# Minibinder design against a Bradyrhizobium helix-turn-helix regulator

The target is a helix-turn-helix transcriptional regulator from Bradyrhizobium, possibly a single domain of it.

Target sequence: MCFPQSVVSLSVAGRDEYLNKLLQQYVAEALERKPLKRLTVRSKVEDILSKSLPHGKLKATEVARQLGISSRTFSRKLSEEKITFDEILDQLRATLAKRYLRDERLRISTIAWLLGYGGVSSLTHAFRRWTGVTPRKFRALKAPELAGPAP

Starting minibinder: SVTLRQVLEALLRKAERFERRVREIMRRGEGTPAVMRELRAELADVKSKFYLLMGGWEEETNISKDKDEMRKNFELLERIYKIMKRIAKILA

This is the structural model for those sequences.
Amino acid sequence: MCFPQSVVSLSVAGRDEYLNKLLQQYVAEALERKPLKRLTVRSKVEDILSKSLPHGKLKATEVARQLGISSRTFSRKLSEEKITFDEILDQLRATLAKRYLRDERLRISTIAWLLGYGGVSSLTHAFRRWTGVTPRKFRALKAPELAGPAP
Amino acid sequence: SVTLRQVLEALLRKAERFERRVREIMRRGEGTPAVMRELRAELADVKSKFYLLMGGWEEETNISKDKDEMRKNFELLERIYKIMKRIAKILA
């Protein structure tokens, strides 16, 4: 007997039609949900906060001052975009945390400091709130391994 | 609409079936060089899909407020990852 039928049928595309269809549909729908980057008050706030981390002034009044508008105007503009200052800062920290965690050379304590947290405990609490898992569990699965075996 | 959970469960089932096939092929002594090349190619495909879905999980943590669902989906990712590591060791 030649090759077993199960071995022969391992060729890529035809064997996984159901999974491939689900995955293509998931990706297509996920891409439709991504908003296009625009110059908005939120985008300007994110830029200021990024430059102010880890130790800069992370208060709405200071960001409003840097934008050249009153605190009242600032709050109104964010409300028009259906987001608060605290939500913007929180989302920015979440994005950066996930990015920094991909770099195994960065200690979790260093990441906490880079994001303006007082320590690992505060980062861990925030990360569980964002993701449901700890920073250590997230790091263990690491970003995609594009070059083969891990070093 | 297709959820992350649905795709992760499908990939998990595929990975589990793949591990069983790999172990059976090896038990029967059917791991010729041609068969091993095909098994390694299939593992590479599973790995590619895993990392794409890990990226999807990361994106959904930015928009989802259901952290229990996100934690459960991460557990599915962990299960797939462990299967991939076991297969990689067998095919080494």
């Amino acid at each position: 007997m030649c090759f077993p039928q199960s071995v022969v049928s391992l060729s890529v595309a035809g064997r996984d039609e159901y999974l491939n269809k689900l995955l293509q549909q998931y990706v297509a729908e996920a891409l439709e949900r991504k908003p296009l980057k625009r110059l908005t008050v939120r985008s300007k706030v994110e830029d200021i906060l990024s430059k102010s981390l880890p130790h800069g002034k992370l208060k709405a009044t200071e960001v409003a001052r840097q934008l050249g508008i009153s605190s009242r105007t600032f709050s109104r503009k964010l409300s028009e975009e259906k987001i608060t200052f605290d939500e913007i800062l929180d989302q920015l920290r979440a994005t950066l945390a996930k990015r920094y965690l991909r770099d195994e050379r960065l200690r979790i304590s260093t990441i906490a400091w880079l994001l303006g947290y007082g320590g690992v405990s505060s980062l861990t609490h925030a990360f569980r709130r964002w993701t449901g898992v700890t920073p250590r569990k997230f790091r263990a699965l690491k970003a995609p391994e594009l070059a083969g075996p891990a070093p | 609409s297709v959820t992350l959970r649905q795709v992760l469960e499908a990939l998990l089932r595929k990975a589990e079936r793949f591990e069983r096939r790999v172990r059976e092929i090896m038990r029967r002594g059917e791991g010729t060089p041609a068969v091993m090349r095909e098994l390694r190619a299939e593992l590479a495909d599973v790995k590619s899909k895993f990392y794409l879905l890990m990226g999807g999980w990361e994106e959904e943590t930015n928009i989802s407020k259901d952290k229990d669902e996100m934690r459960k989906n991460f557990e599915l990712l962990e299960r797939i990852y462990k299967i991939m590591k076991r297969i990689a060791k067998i095919l080494a």

All structures and binding effects described here were computed, and none was measured in a laboratory.

## The hydrophobic contacts of binder helices 1 and 2

The first mutant, W57F, was a poorer predicted binder than the starting design. W57, on the binder's second helix, had rested against target T131, V133 and F138, whereas phenylalanine reached only F138. Binder L52 also lost target V27, though binder E58 picked up contact with target K98. The smaller ring probably covered too little of the patch that the indole had spanned.

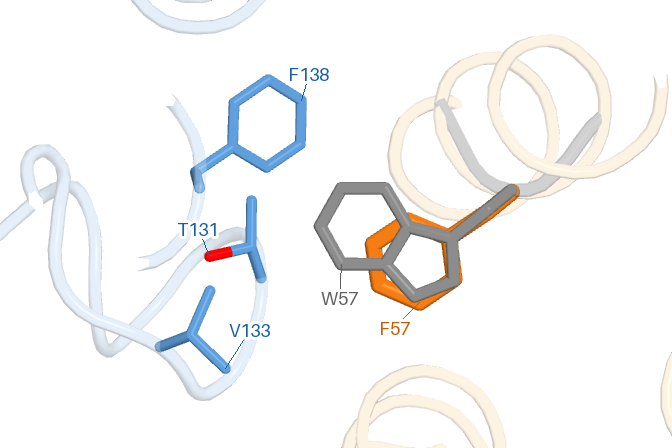
W57F beside target T131, V133 and F138, with the old side chain in gray, the new one in orange and target residues in blue. Throughout, dashed lines are the polar contacts of just the one model drawn; the description keeps to bonds found in a majority of the models.

L11R, on helix 1, was predicted to weaken binding. The leucine had sat against target L19, while the arginine only grazed target N20. Binder K49 and L53 lost their contacts with target L19 and Y26, respectively, and a new backbone hydrogen bond from binder G56 to Y26 evidently did not compensate. A charged side chain was likely a poor partner for the nonpolar L19.

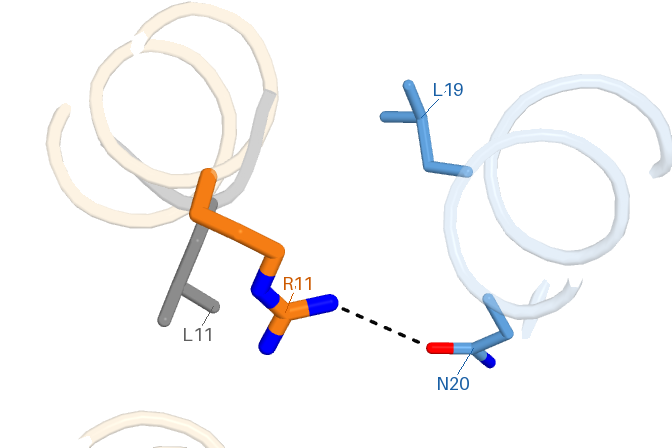
L11R with target L19 and N20.

L53F came out behind in the prediction. On helix 2, L53 had touched both L23 and Y26 of the target, and phenylalanine kept only L23. Binder V7, L11 and L52 also lost their contacts with target L23, L19 and V27, in that order. This spread of losses suggested that the rigid ring disturbed the fit of the surrounding patch, even though it was just as hydrophobic as leucine.

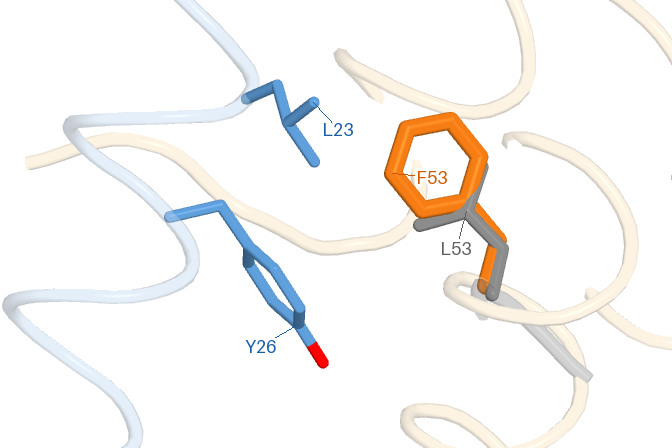
L53F with target L23 and Y26.

## The binder's N-terminus and the length of helix 2

V2S/L11I/I63E produced a large predicted loss against the starting design. V2, in the binder's N-terminal loop, had nestled against target L22, Q25 and Y26, with its backbone hydrogen-bonded to target E29. L11 had covered target L19, and I63, at the end of helix 2, had no regular partner on the target. The mutant could not be placed reliably, so its contacts were unknown. Serine offers less nonpolar surface than valine, but no single replacement could be blamed.

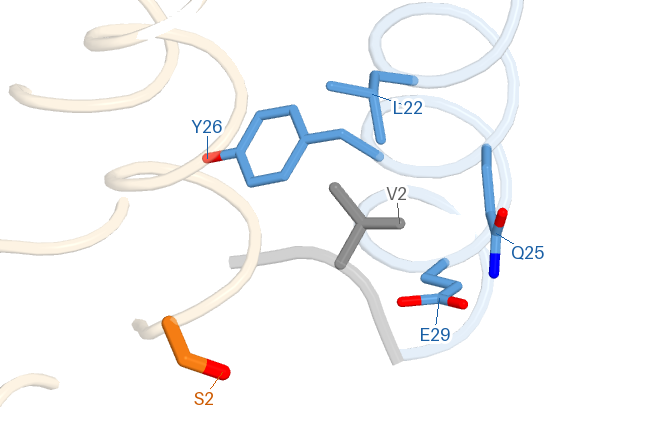
V2S with target L22, Q25, Y26 and E29, the mutant being overlaid on the earlier design's pose.

L39Y left predicted binding about the same. Neither leucine nor tyrosine at this helix 2 position made lasting contact with the target. Elsewhere, binder K67 gained contact with target W130, including a hydrogen bond to its backbone, while binder E60 stopped leaning on target Y26. The replacement was not kept.

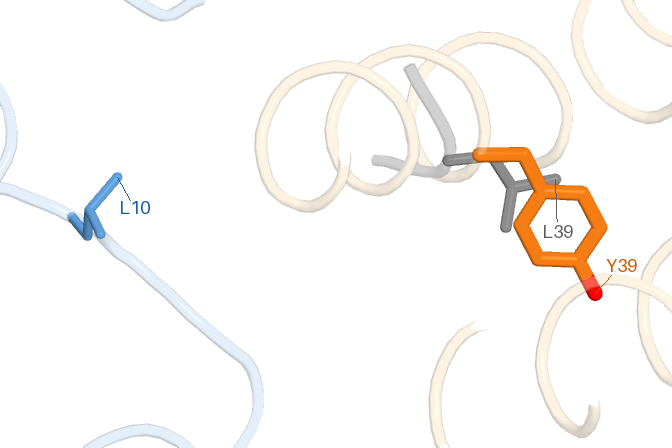
L39Y with target L10.

D45V/N62D/E78Q was expected to hurt binding. On helix 2, D45 had lain near the similarly charged target D16, and N62 had hydrogen-bonded to target K98. On helix 3, E78 had formed a salt bridge with target K137 and touched target L141. No dependable binding arrangement emerged for the mutant. Any relief from repulsion at D16 may have been outweighed by giving up the salt bridge or altering position 62, but these effects could not be separated.

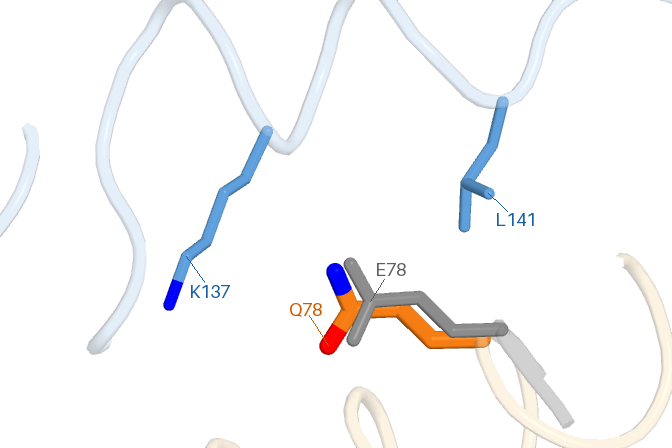
E78Q with target K137 and L141.

## Around target K98 and R128 to G132

M70N came out ahead of the starting design in the prediction. The methionine, on helix 3, had only brushed target T131. Asparagine settled against T131 and hydrogen-bonded to the backbone of target W130. Binder E58 also gained contact with target K98, and binder N62 a hydrogen bond to target T95, although binder W57 lost target V133. A short amide can pair with exposed backbone in a way that methionine cannot, which plausibly explained the gain. This mutant became the best design so far.

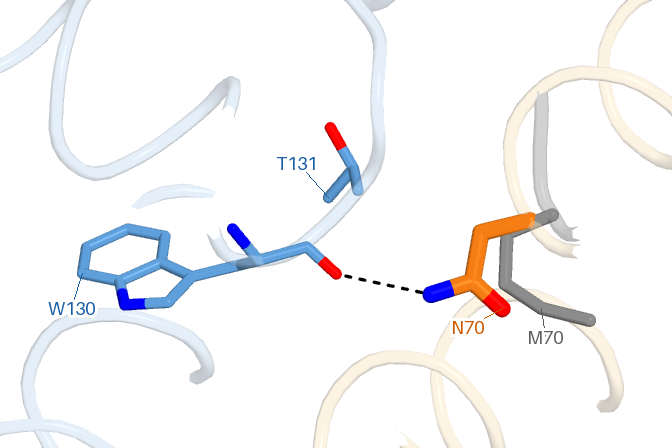
M70N with target W130 and T131.

Added to that design, T61W was predicted to weaken binding sharply. T61, on helix 2, had hydrogen-bonded to target K98 while fitting against target T131. With tryptophan there, the modelled complex was too uncertain to read contacts from. The replacement removed the hydroxyl and put a large ring in a space that had held a small side chain, so crowding was a likely cause.

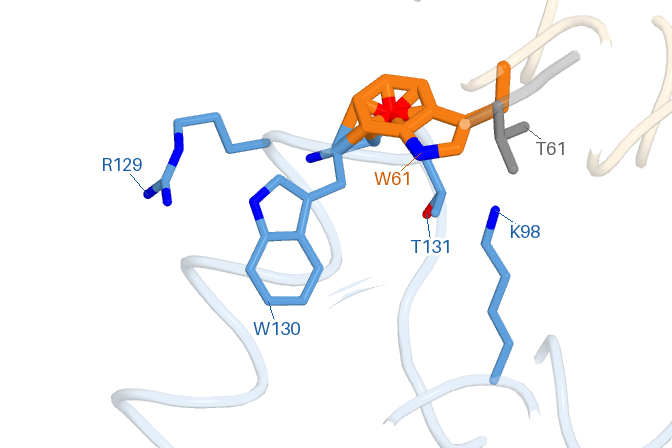
T61W with target K98, R129, W130 and T131.

K67Q gave a predicted gain over the best design so far. In that design, K67 on helix 3 had only skimmed target R128, R129, T131 and G132, whereas glutamine made firmer contact with R129. Removing a positive charge beside these arginines, while keeping a fairly long polar side chain, may have let the residue settle in. K67Q was carried forward together with M70N.

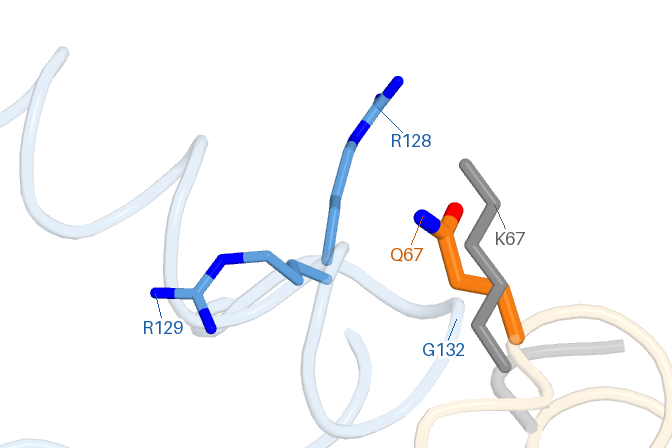
K67Q with target R128, R129 and G132.

N62E was a much poorer predicted binder than this M70N/K67Q design. Near the end of helix 2, N62 had fitted against target A94 and T95, hydrogen-bonding to T95, its backbone and target K98. Glutamate kept a hydrogen bond to T95 and formed a salt bridge with K98, but gave up the close fit and the backbone bond. The backbone-to-backbone hydrogen bond between binder R71 and target T131 also disappeared. Asparagine's shorter reach and ability to donate hydrogen bonds apparently mattered more than an opposite charge next to K98.

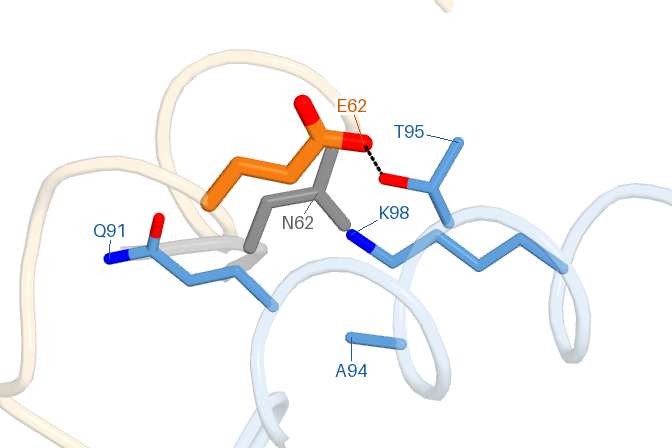
N62E with target Q91, A94, T95 and K98.

## The binder's loops and the contact with target Y26

With S1H, the prediction was essentially unchanged. The N-terminal serine had hydrogen-bonded to target E29, which histidine only just reached. Binder R17 also no longer lay near the positively charged target R15. A hydrogen bond at a flexible chain end may be worth little, and the design retained S1.

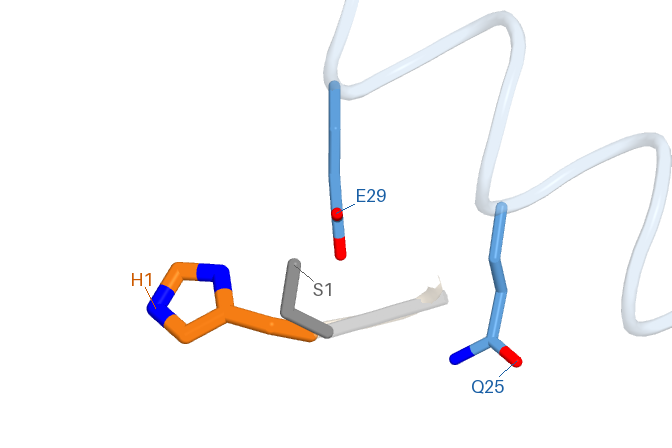
S1H with target Q25 and E29.

E30H was expected neither to help nor to hurt. Position 30, in the loop between binder helices 1 and 2, had no consistent target contact with either side chain. A new contact elsewhere, between binder Y81 and target L146, brought no clear advantage, and the replacement was dropped.

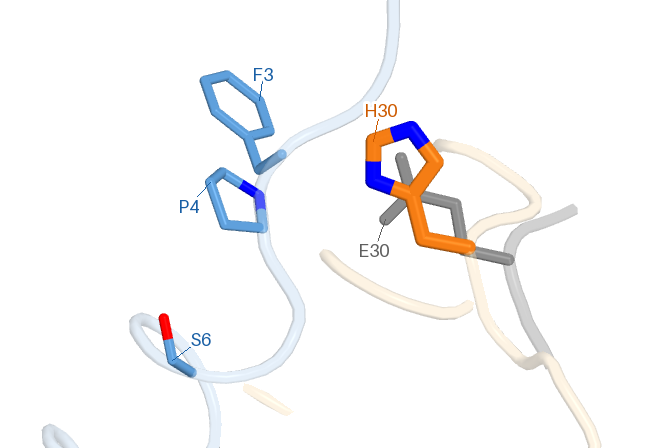
E30H with target F3, P4 and S6.

E60G fell far behind the best design so far in the prediction. E60, on helix 2, had lain against target Y26 and hydrogen-bonded to it. The mutant had no trustworthy modelled position on the target. Glycine removed that side chain and also tends to destabilize helices, so it may have loosened the stretch carrying binder T61 and N62 as well.

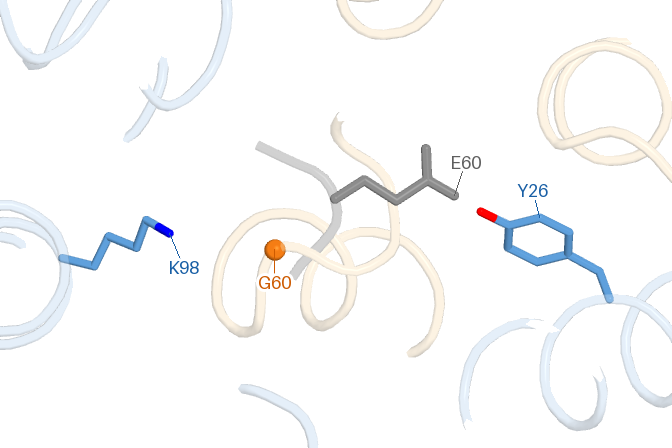
E60G with target Y26 and K98.

## Target D16 and the ends of binder helix 3

K14H/S64G/K85E was a better predicted binder than the best design so far. On helix 1, K14 had formed a salt bridge with target D16 and touched target L19. Histidine hydrogen-bonded to D16 and lay against target G14, D16 and L19. In the loop before helix 3, S64 had grazed target W130, and glycine made similarly faint contact with target R129 and W130. Position 85, on helix 3, stayed clear of the target as either lysine or glutamate.

Elsewhere, binder A10 gained target Y18, and binder Q67 gained contact with target G132 and a hydrogen bond to the backbone of target R128. Binder K49 lost target L19, and binder R17 no longer sat near target R15. The histidine ring may have fitted more snugly, or glycine may have eased the turn beside Q67, but neither was tested alone. All three replacements joined M70N and K67Q in the best design so far.

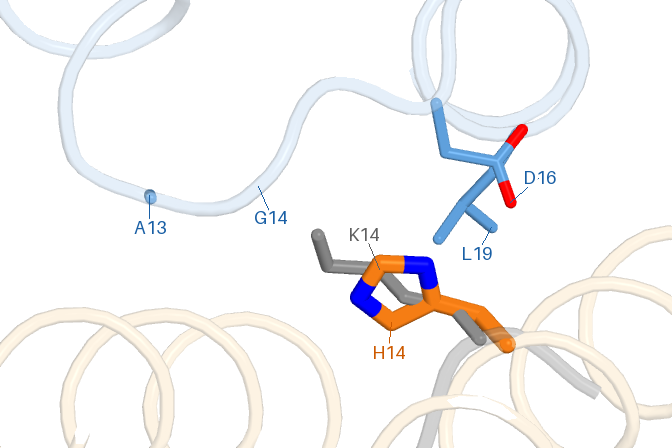
K14H with target A13, G14, D16 and L19.

## Around target F138 and L141, and the early part of binder helix 2

For L77A, the predicted loss was large. Both leucine and alanine at this helix 3 position made only marginal contact with target L141, so the direct contacts did not explain it. The changes appeared on binder helix 2, where M54 lost target F138, E58 lost its backbone hydrogen bond to target K98, and N62 lost its fit against target A94. L77 may have supported the binder's own core, holding those residues in place.

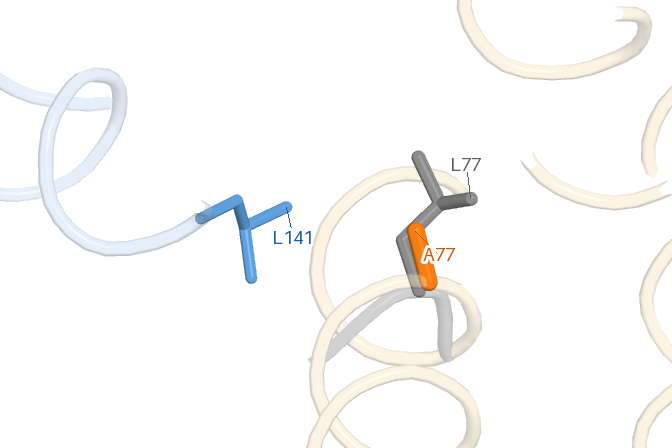
L77A with target L141.

A41G made no appreciable difference to predicted binding. Neither residue engaged the target steadily from this part of helix 2, and no contacts changed elsewhere. Glycine seemed tolerable here, away from the contacting residues, but it was not adopted.

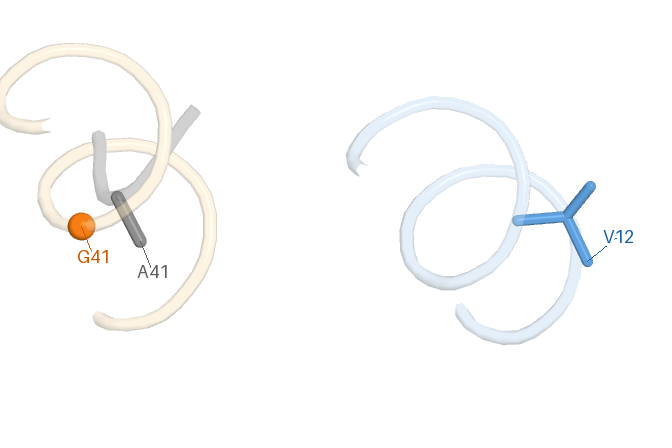
A41G with target V12.

E58N was predicted to weaken binding. E58, on helix 2, had formed a salt bridge with target R102 and lain against target K98 and F138. Asparagine preserved the contact with K98 and the backbone hydrogen bond to it, but lost both R102 and F138. It was probably too short to reach them, and it lacked the charge to pair with the arginine. E58 therefore stayed.

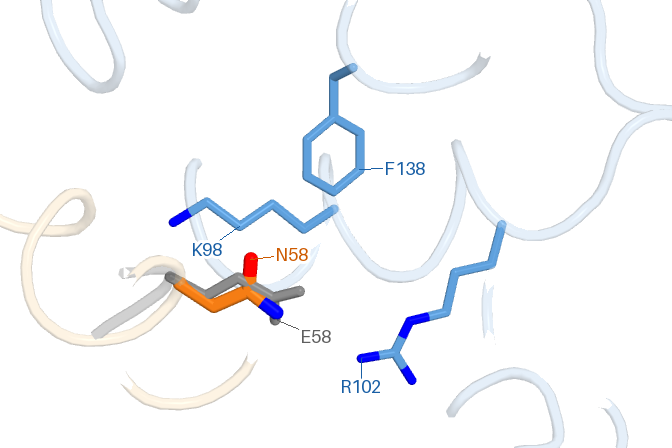
E58N with target K98, R102 and F138.

## The complete interface

The best design overall carried K14H/S64G/K67Q/M70N/K85E. It was a far better predicted binder than the starting design, and its interface was modelled with confidence.

Final minibinder: SVTLRQVLEALLRHAERFERRVREIMRRGEGTPAVMRELRAELADVKSKFYLLMGGWEEETNIGKDQDENRKNFELLERIYKIMERIAKILA

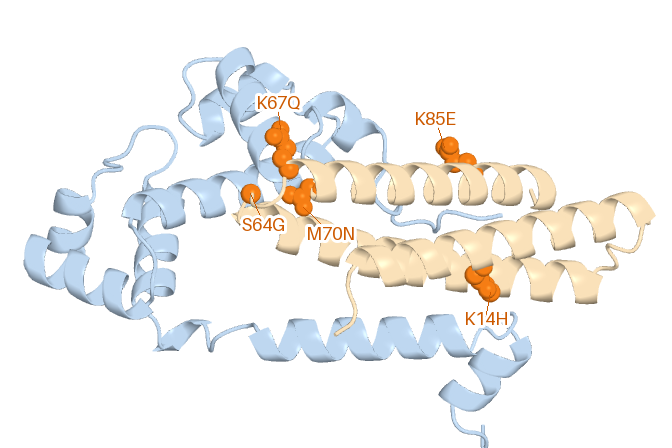
The whole final complex, with the target in pale blue, the binder in pale orange and the side chains that differ from the start as orange spheres.

## What the predictions favor for this target

Against the target helix bearing L19, L22, L23 and Y26, the predictions favored closely fitting aliphatic side chains, with leucine preferred to arginine at binder position 11 and to phenylalanine at 53. Binder V2, L4, V7 and L52 completed that patch, though none was tested alone, and E60 supplied a hydrogen bond to Y26. H14 faced target D16, with support only as part of a combined mutant.

Around target F138 and L141, the favored design offered large nonpolar side chains: W57, the untested M54, F74 and Y81, and L77 in a probable supporting role. Its salt bridges there came from glutamates, with E58 reaching target R102 and E78, never replaced alone, meeting target K137.

Near target T95, K98 and R128 to G132, the predictions favored neutral polar residues of the right length: T61, N62, Q67 and N70, with the three amides bonding to target backbone. They argued against bulk at binder position 61, glutamate at 62, lysine at 67, glycine at 60 and smaller side chains at 57, 58 and 77. Binder positions 1, 30, 39 and 41 each tolerated the replacement tried, with no clear predicted benefit.